Interviewer: The target is a cellulose binding domain-containing protein from Actinomycetes.

Target sequence: MTYAETQRWGDRFNGQVTVTAGSTPISGWTVTVTLRSPQQVSTTWNGSPSWDGTGTVMTMRPNGNGALSAGGSTSFGFTVMANGNWTAPTLGSCVATA

Starting minibinder: RPHASYAELVAKRRVEFDLEKGRLVVTAERLGKGEYRFRFTFTAKDPSKGEPAIIEFNAGKNPAAAQDSIDKALEAMELYAAQ

In silico complex, binder last:
């Protein structure tokens, strides 16, 4: 599982997380992304987001893309409004279900 | 404002938009039964902007979810393109 900033412009940037199955197929995944206050996610794609009570930890679950064959991969992405903080978000947990 | 439906993309495989500051190309590459790789590529007219911006993801097993992802990627690319 990897994070990359894919674009940056005026007041925001796009991030993308790639989830790759190893030698064993998976049936789902759950990834947490920790934002750097006061960052806010404005848009997500290819995943189902949920938020902690502070809005700084985003939990991404599959939106129909959770099953991966061995060696397969998928990705989800999001736009972060920097709000003055351009520090890269960090990945928290990554949990796969076999 | 660019818009493309899931049905249009899987049928045409390629849709292009001429935007004020560049060109947005959306492609759908079939990976298997009901699954596609969608790629959104924006190339700015301004050569100082460097390489194209790319959003890419696999979807299509759930058409409604795929449409939502396409809508969200277009929105993100429109915001990028407006810079």
């Amino acid at each position: 599982m990897t994070y990359a900033e894919t674009q940056r412009w005026g007041d925001r940037f796009n991030g993308q997380v790639t989830v790759t199955a190893g030698s064993t197929p998976i049936s789902g995944w759950t990834v947490t992304v920790t934002l750097r206050s006061p960052q806010q996610v404005s848009t997500t794609w290819n995943g189902s987001p949920s938020w902690d009570g502070t809005g700084t930890v985003m939990t991404m679950r599959p939106n129909g893309n959770g099953a991966l064959s061995a060696g397969g991969s998928t990705s989800f992405g999001f736009t972060v409004m920097a709000n003055g903080n351009w520090t890269a978000p960090t990945l928290g947990s990554c949990v796969a279900t076999a | 404002r660019p818009h493309a439906s899931y049905a249009e993309l899987v049928a045409k495989r390629r849709v292009e938009f001429d935007l004020e500051k560049g060109r947005l190309v959306v492609t759908a590459e079939r990976l298997g039964k009901g699954e596609y790789r969608f790629r959104f590529t924006f190339t700015a007219k301004d050569p100082s902007k460097g390489e194209p911006a790319i959003i890419e993801f696999n979807a299509g097993k759930n058409p409604a979810a795929a449409q939502d992802s396409i809508d969200k990627a277009l929105e993100a690319m429109e915001l990028y393109a407006a810079q």

Designer: Every structure and outcome here is computed, with no laboratory measurement behind it.

Interviewer: The first round makes the replacement S69T in the binder's second helix. What happens?

Designer: It ranks worse. The serine rests against the target's N46 and hydrogen bonds to its backbone. Threonine keeps a hydroxyl but adds a branching methyl group, which may crowd the site. That is only an inference, since the variant has no reliable pose to inspect.

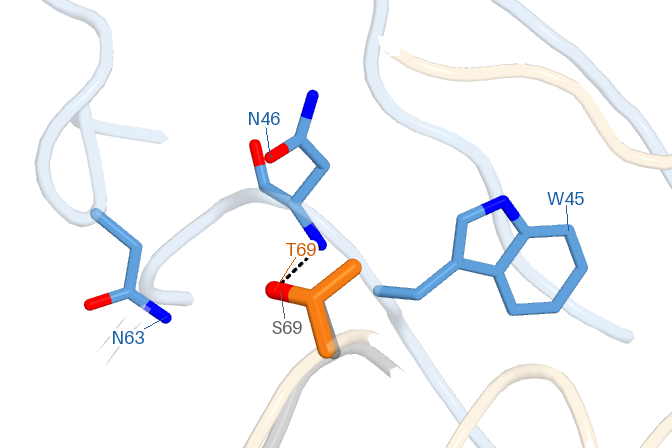
S69T is shown near the target's W45, N46 and N63, with the old side chain gray, the new one orange and target residues blue. Only one of the repeated predictions is pictured each time, with dashes for its possible hydrogen bonds; a bond that most other predictions lack is treated as absent in the text.

Interviewer: What about A65Q, earlier in that helix?

Designer: The ranking holds level. Alanine sits against the target's N63, and glutamine keeps that contact while hydrogen bonding to both N46 and N63. Meanwhile the binder's K72 loses touch with the target's T43. The extra bonds bring no net benefit, so the parent sequence, the best design so far, is still the starting one.

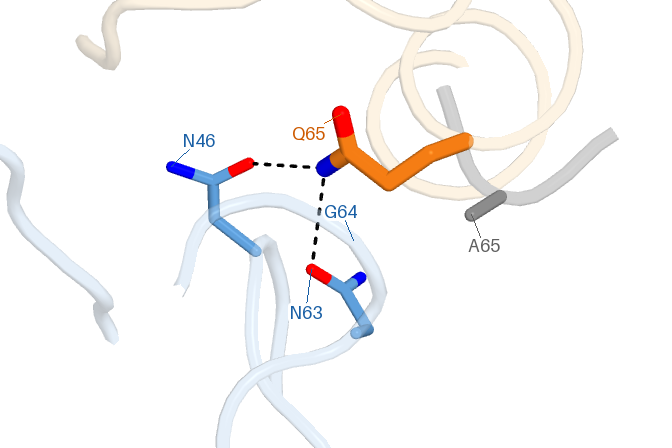
A65Q is shown with the target's N46, N63 and G64.

Interviewer: And reversing a charge on that helix with K72E?

Designer: There is no real change. Lysine lies along the target's T43, T44 and W45. Glutamate retains only W45 of these and bonds to the backbone of N46, while the binder's S69 loses its own bond there. The positive charge seems dispensable, but the replacement is not kept.

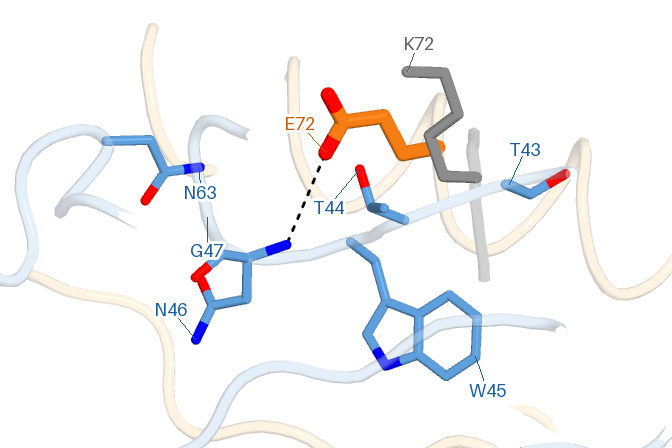
K72E is shown with the target's T43 through G47 and N63.

Interviewer: How does K61N, in a binder loop, fare?

Designer: It ranks about the same and is set aside. Lysine only grazes the target's G64, and asparagine makes no lasting contact, so there seems little to lose by shortening it.

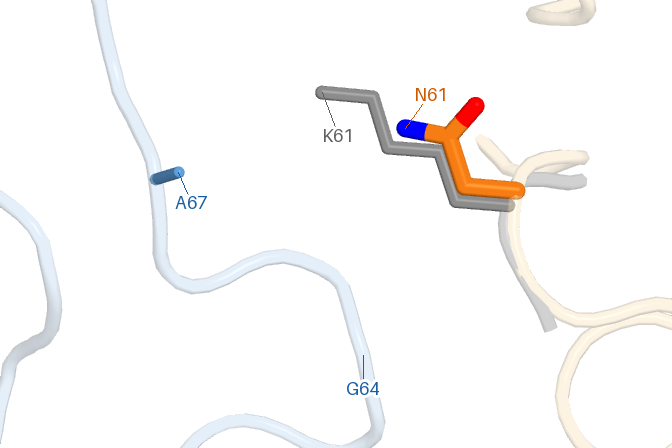
K61N is shown with the target's G64 and A67.

Interviewer: What does Q83N do at the binder's tail?

Designer: The modelled interface is no better or worse. Glutamine leans on the target's W9 and bonds to the backbone of G10, whereas the shorter asparagine holds neither. Elsewhere, the binder's D68 gains a hydrogen bond to the target's N63, and K72 leaves T43. The tail contacts look expendable, though the parent sequence keeps Q83.

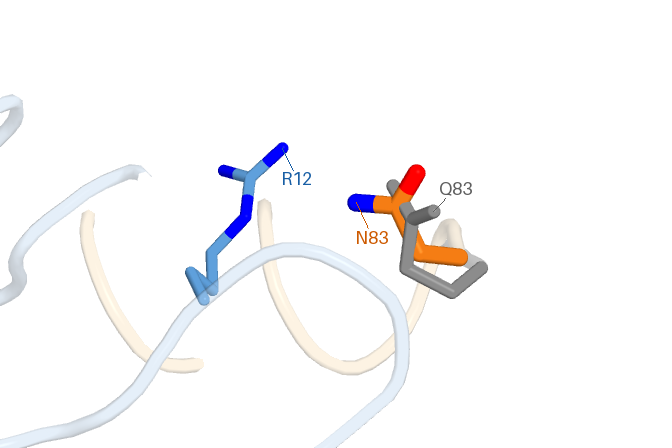
Q83N is shown near the target's R12, with the old binder laid onto the new pose.

Interviewer: Next is L79E, late in the second helix.

Designer: That gives a predicted gain. Leucine lies against the target's W9, while glutamate forms a salt bridge with the target's R12. Pairing an acid with this positively charged side chain plausibly offers more than the hydrophobic contact it replaces. On the binder's fourth strand, N58 also picks up hydrogen bonds with the target's S73 and T74, which may contribute. E79 joins the parent sequence.

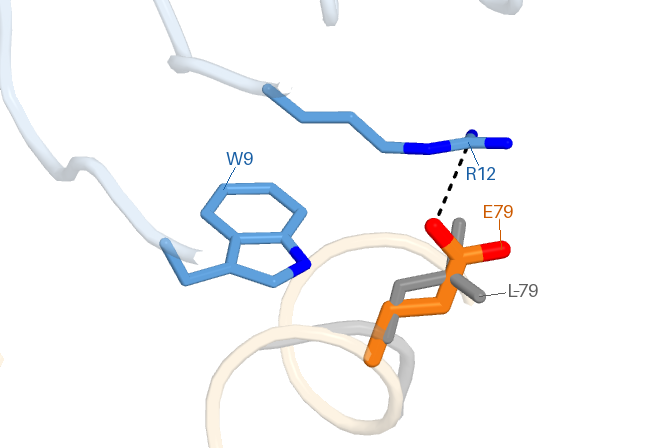
L79E is shown with the target's W9 and R12.

Interviewer: What comes of A53S, on that fourth strand?

Designer: The ranking stays put. Alanine touches the target's Q7, and serine's hydroxyl turns that into a hydrogen bond. Such a bond may merely replace one with water, and A53 stays.

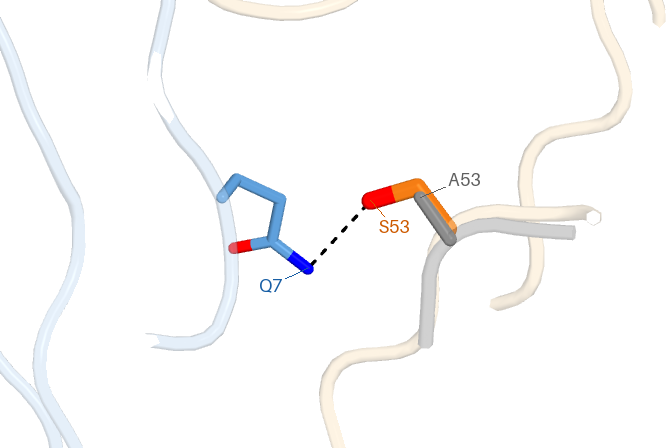
A53S is shown with the target's Q7.

Interviewer: And its neighbor, with I54T?

Designer: Also level, and not carried forward. Isoleucine and threonine both bond to the target's Q7 through the binder's backbone, which probably explains why the side chain makes little difference.

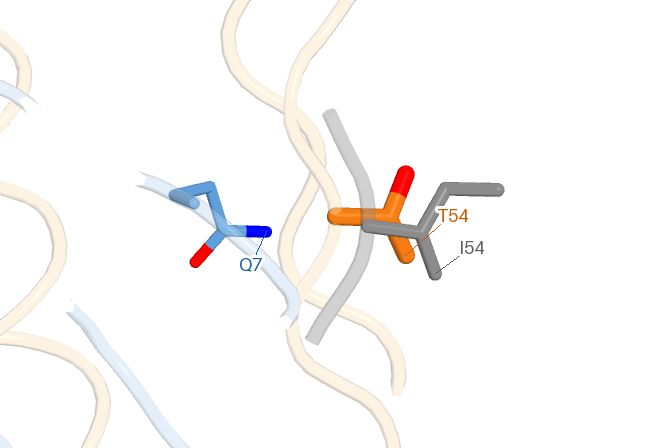
I54T is shown with the target's Q7.

Interviewer: Back in the loop, what does K61H do?

Designer: The modelled interface deteriorates, so K61 stays. Histidine brushes the target's G64 just as lysine does, which leaves the local contacts unable to explain it. Farther off, the binder's S69 gains a hydrogen bond to the target's N46, but N58 loses its bonds with S73 and T74. Since asparagine is tolerated at 61, the ring may be disturbing the loop and adjoining strand.

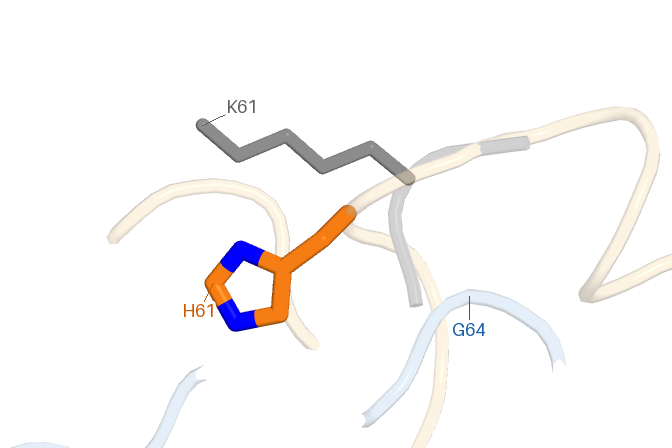
K61H is shown with the target's G64.

Interviewer: This round combines S69A and K72R in the second helix. What is the result?

Designer: A predicted loss, and both are dropped. Alanine still touches the target's N46 but cannot make the parent serine's hydrogen bonds to the N46 backbone and N63. Arginine keeps W45 while giving up lysine's contacts with T43 and T44. The binder's N58 also loses its bond to the target's T74. The missing hydroxyl is a reasonable suspect, but neither replacement is tested alone.

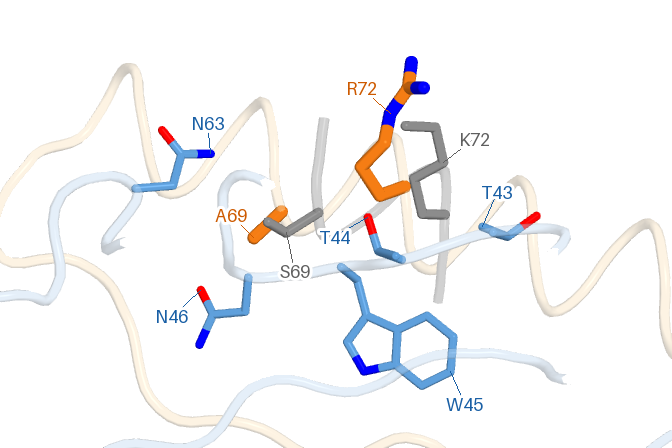
S69A and K72R are shown with the target's T43 through N46 and N63.

Interviewer: What about K72N by itself?

Designer: It ranks on a par with the parent sequence. Lysine's long contact across the target's T43, T44 and W45 gives way to a hydrogen bond from asparagine to the T44 backbone, and the binder's S69 no longer nestles against N46. It looks like an even trade, and is not adopted in this round.

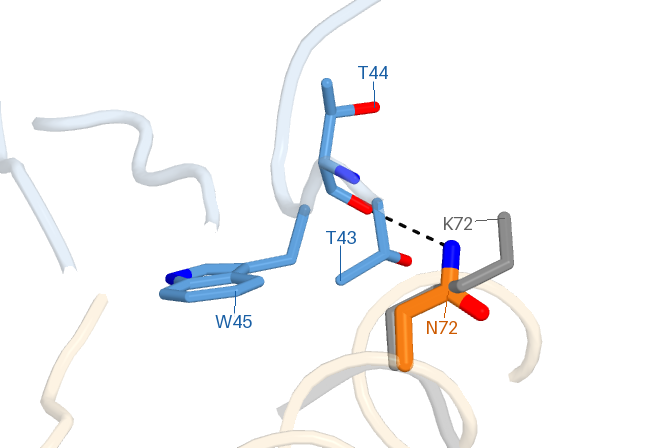
K72N is shown with the target's T43, T44 and W45.

Interviewer: And F57Y, on the fourth strand?

Designer: The prediction hardly moves. Either aromatic ring lies against the target's W45 and N46, and tyrosine's hydroxyl finds no new partner there. F57 remains.

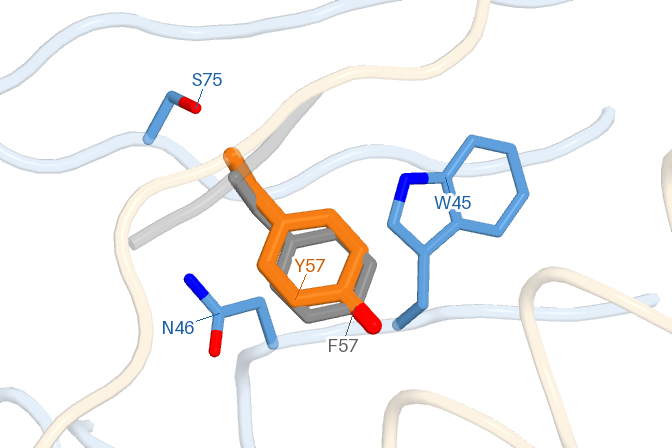
F57Y is shown with the target's W45, N46 and S75.

Interviewer: How does A76V, in the second helix, turn out?

Designer: The modelled interface improves. Alanine reaches only the target's W45, whereas valine touches W9, T43 and W45. Its two additional methyl groups probably fill space between the tryptophans and cover more of their nonpolar surface. V76 joins E79 in the parent sequence.

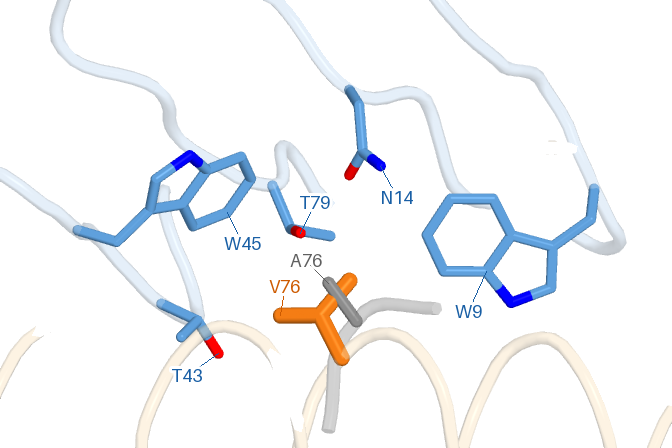
A76V is shown with the target's W9, N14, T43, W45 and T79.

Interviewer: Now K72N is paired with Y80I, on the same helix. What happens?

Designer: The pair ranks better, and both enter the parent sequence. Asparagine trades lysine's broad contact for a touch on the target's T43 and a bond to the T44 backbone. Isoleucine keeps tyrosine's contact with W9 but not with Q7. The binder's S69 shifts its packing from N46 to W45, while I54 and D68 lose their bonds to the target's Q7 and N63, respectively.

Interviewer: Can either replacement take the credit?

Designer: Not securely. The earlier neutral result for K72N points toward Y80I, whose compact side chain may fit W9 better. But that result predates V76, and Y80I is never tested alone.

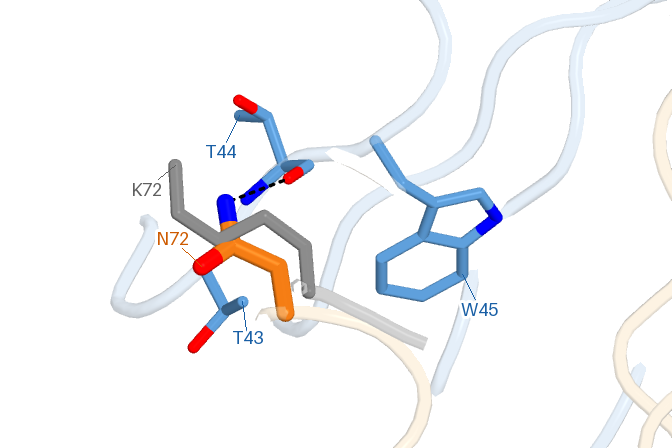
K72N is shown with the target's T43, T44 and W45.

Interviewer: What about E56Q on the fourth strand, together with V76S on the helix?

Designer: Together they rank worse, and neither is kept. Glutamate and glutamine alike only skim the target's Q16 and S75. Serine bonds to the target's T79 but gives up valine's contacts with W9 and T43. The binder's N58 also loses its bond to S73, and N72 comes away from T43. Lost nonpolar bulk at 76 would fit the earlier gain from valine, though E56Q cannot be ruled out.

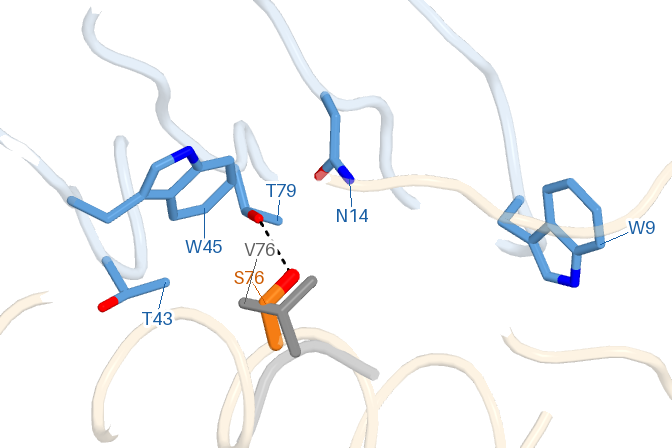
V76S is shown with the target's W9, N14, T43, W45 and T79.

Interviewer: What does S69D do in the second helix?

Designer: It brings a large predicted loss and is discarded. The parent serine sits against the target's W45 and bonds to the backbone of N46. With aspartate, no dependable pose emerges. A larger, charged group may be hard to bury there, and together with the threonine result this suggests a tight site suited to a small, neutral side chain.

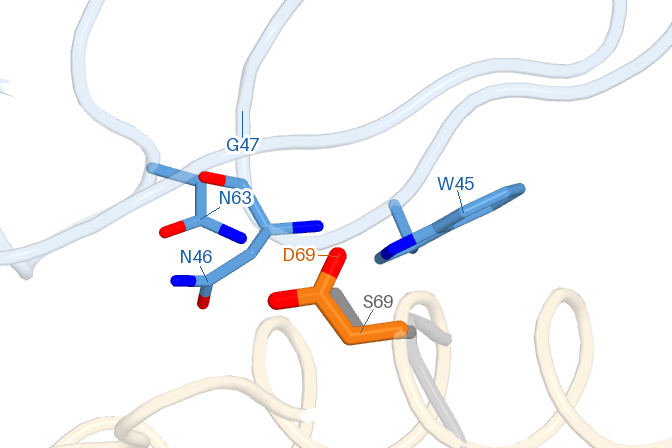
S69D is shown near the target's W45, N46, G47 and N63, with the variant laid onto the earlier design's pose.

Interviewer: And A53S on the strand, combined with A82S at the end of the helix?

Designer: The ranking is essentially unchanged, so neither is adopted. This time serine at 53 simply touches the target's Q7, as alanine does. Position 82 has no persistent target contact with either side chain.

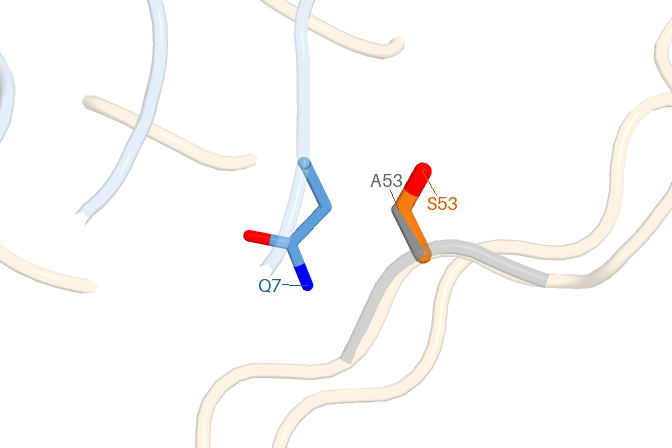
A53S is shown with the target's Q7.

Interviewer: Which design comes out best overall?

Designer: The one carrying K72N, A76V, L79E and Y80I, all in the second helix. It ranks far better than the start, and its interface is predicted with confidence.

Final sequence: RPHASYAELVAKRRVEFDLEKGRLVVTAERLGKGEYRFRFTFTAKDPSKGEPAIIEFNAGKNPAAAQDSIDNALEVMEEIAAQ

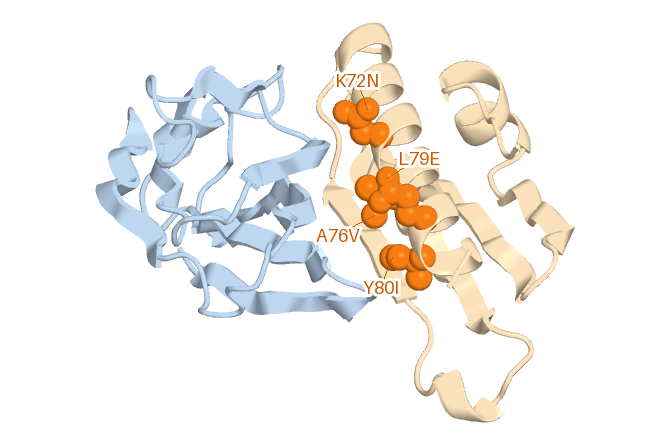
The whole final complex is shown with the target pale blue, the binder pale orange and the side chains that differ from the start as orange spheres.

Interviewer: So what does this target want from a binder?

Designer: The predictions favor nonpolar cover for its two tryptophans, with polar partners around them. The binder's I55 and aromatic F57 lie on the target's W45, while the compact, branched V76 and I80 meet W9. An acid at binder position 79 pairs with the target's R12. Serine is favored at 69, beside the target's W45 and N46. The binder's N58 ties its strand to the target's N46, S73 and T74, and N72 bonds to the T44 backbone, although lysine and glutamate are also tolerated at 72.

They argue against threonine or aspartate at binder position 69 and histidine at 61. Alanine at 69 and serine at 76 are doubtful too, though each is seen only in a pair. Extra hydrogen bonds from positions 53 and 65 bring no predicted benefit, so the better prospects are close nonpolar packing around the target's tryptophans and a charge partner for its R12.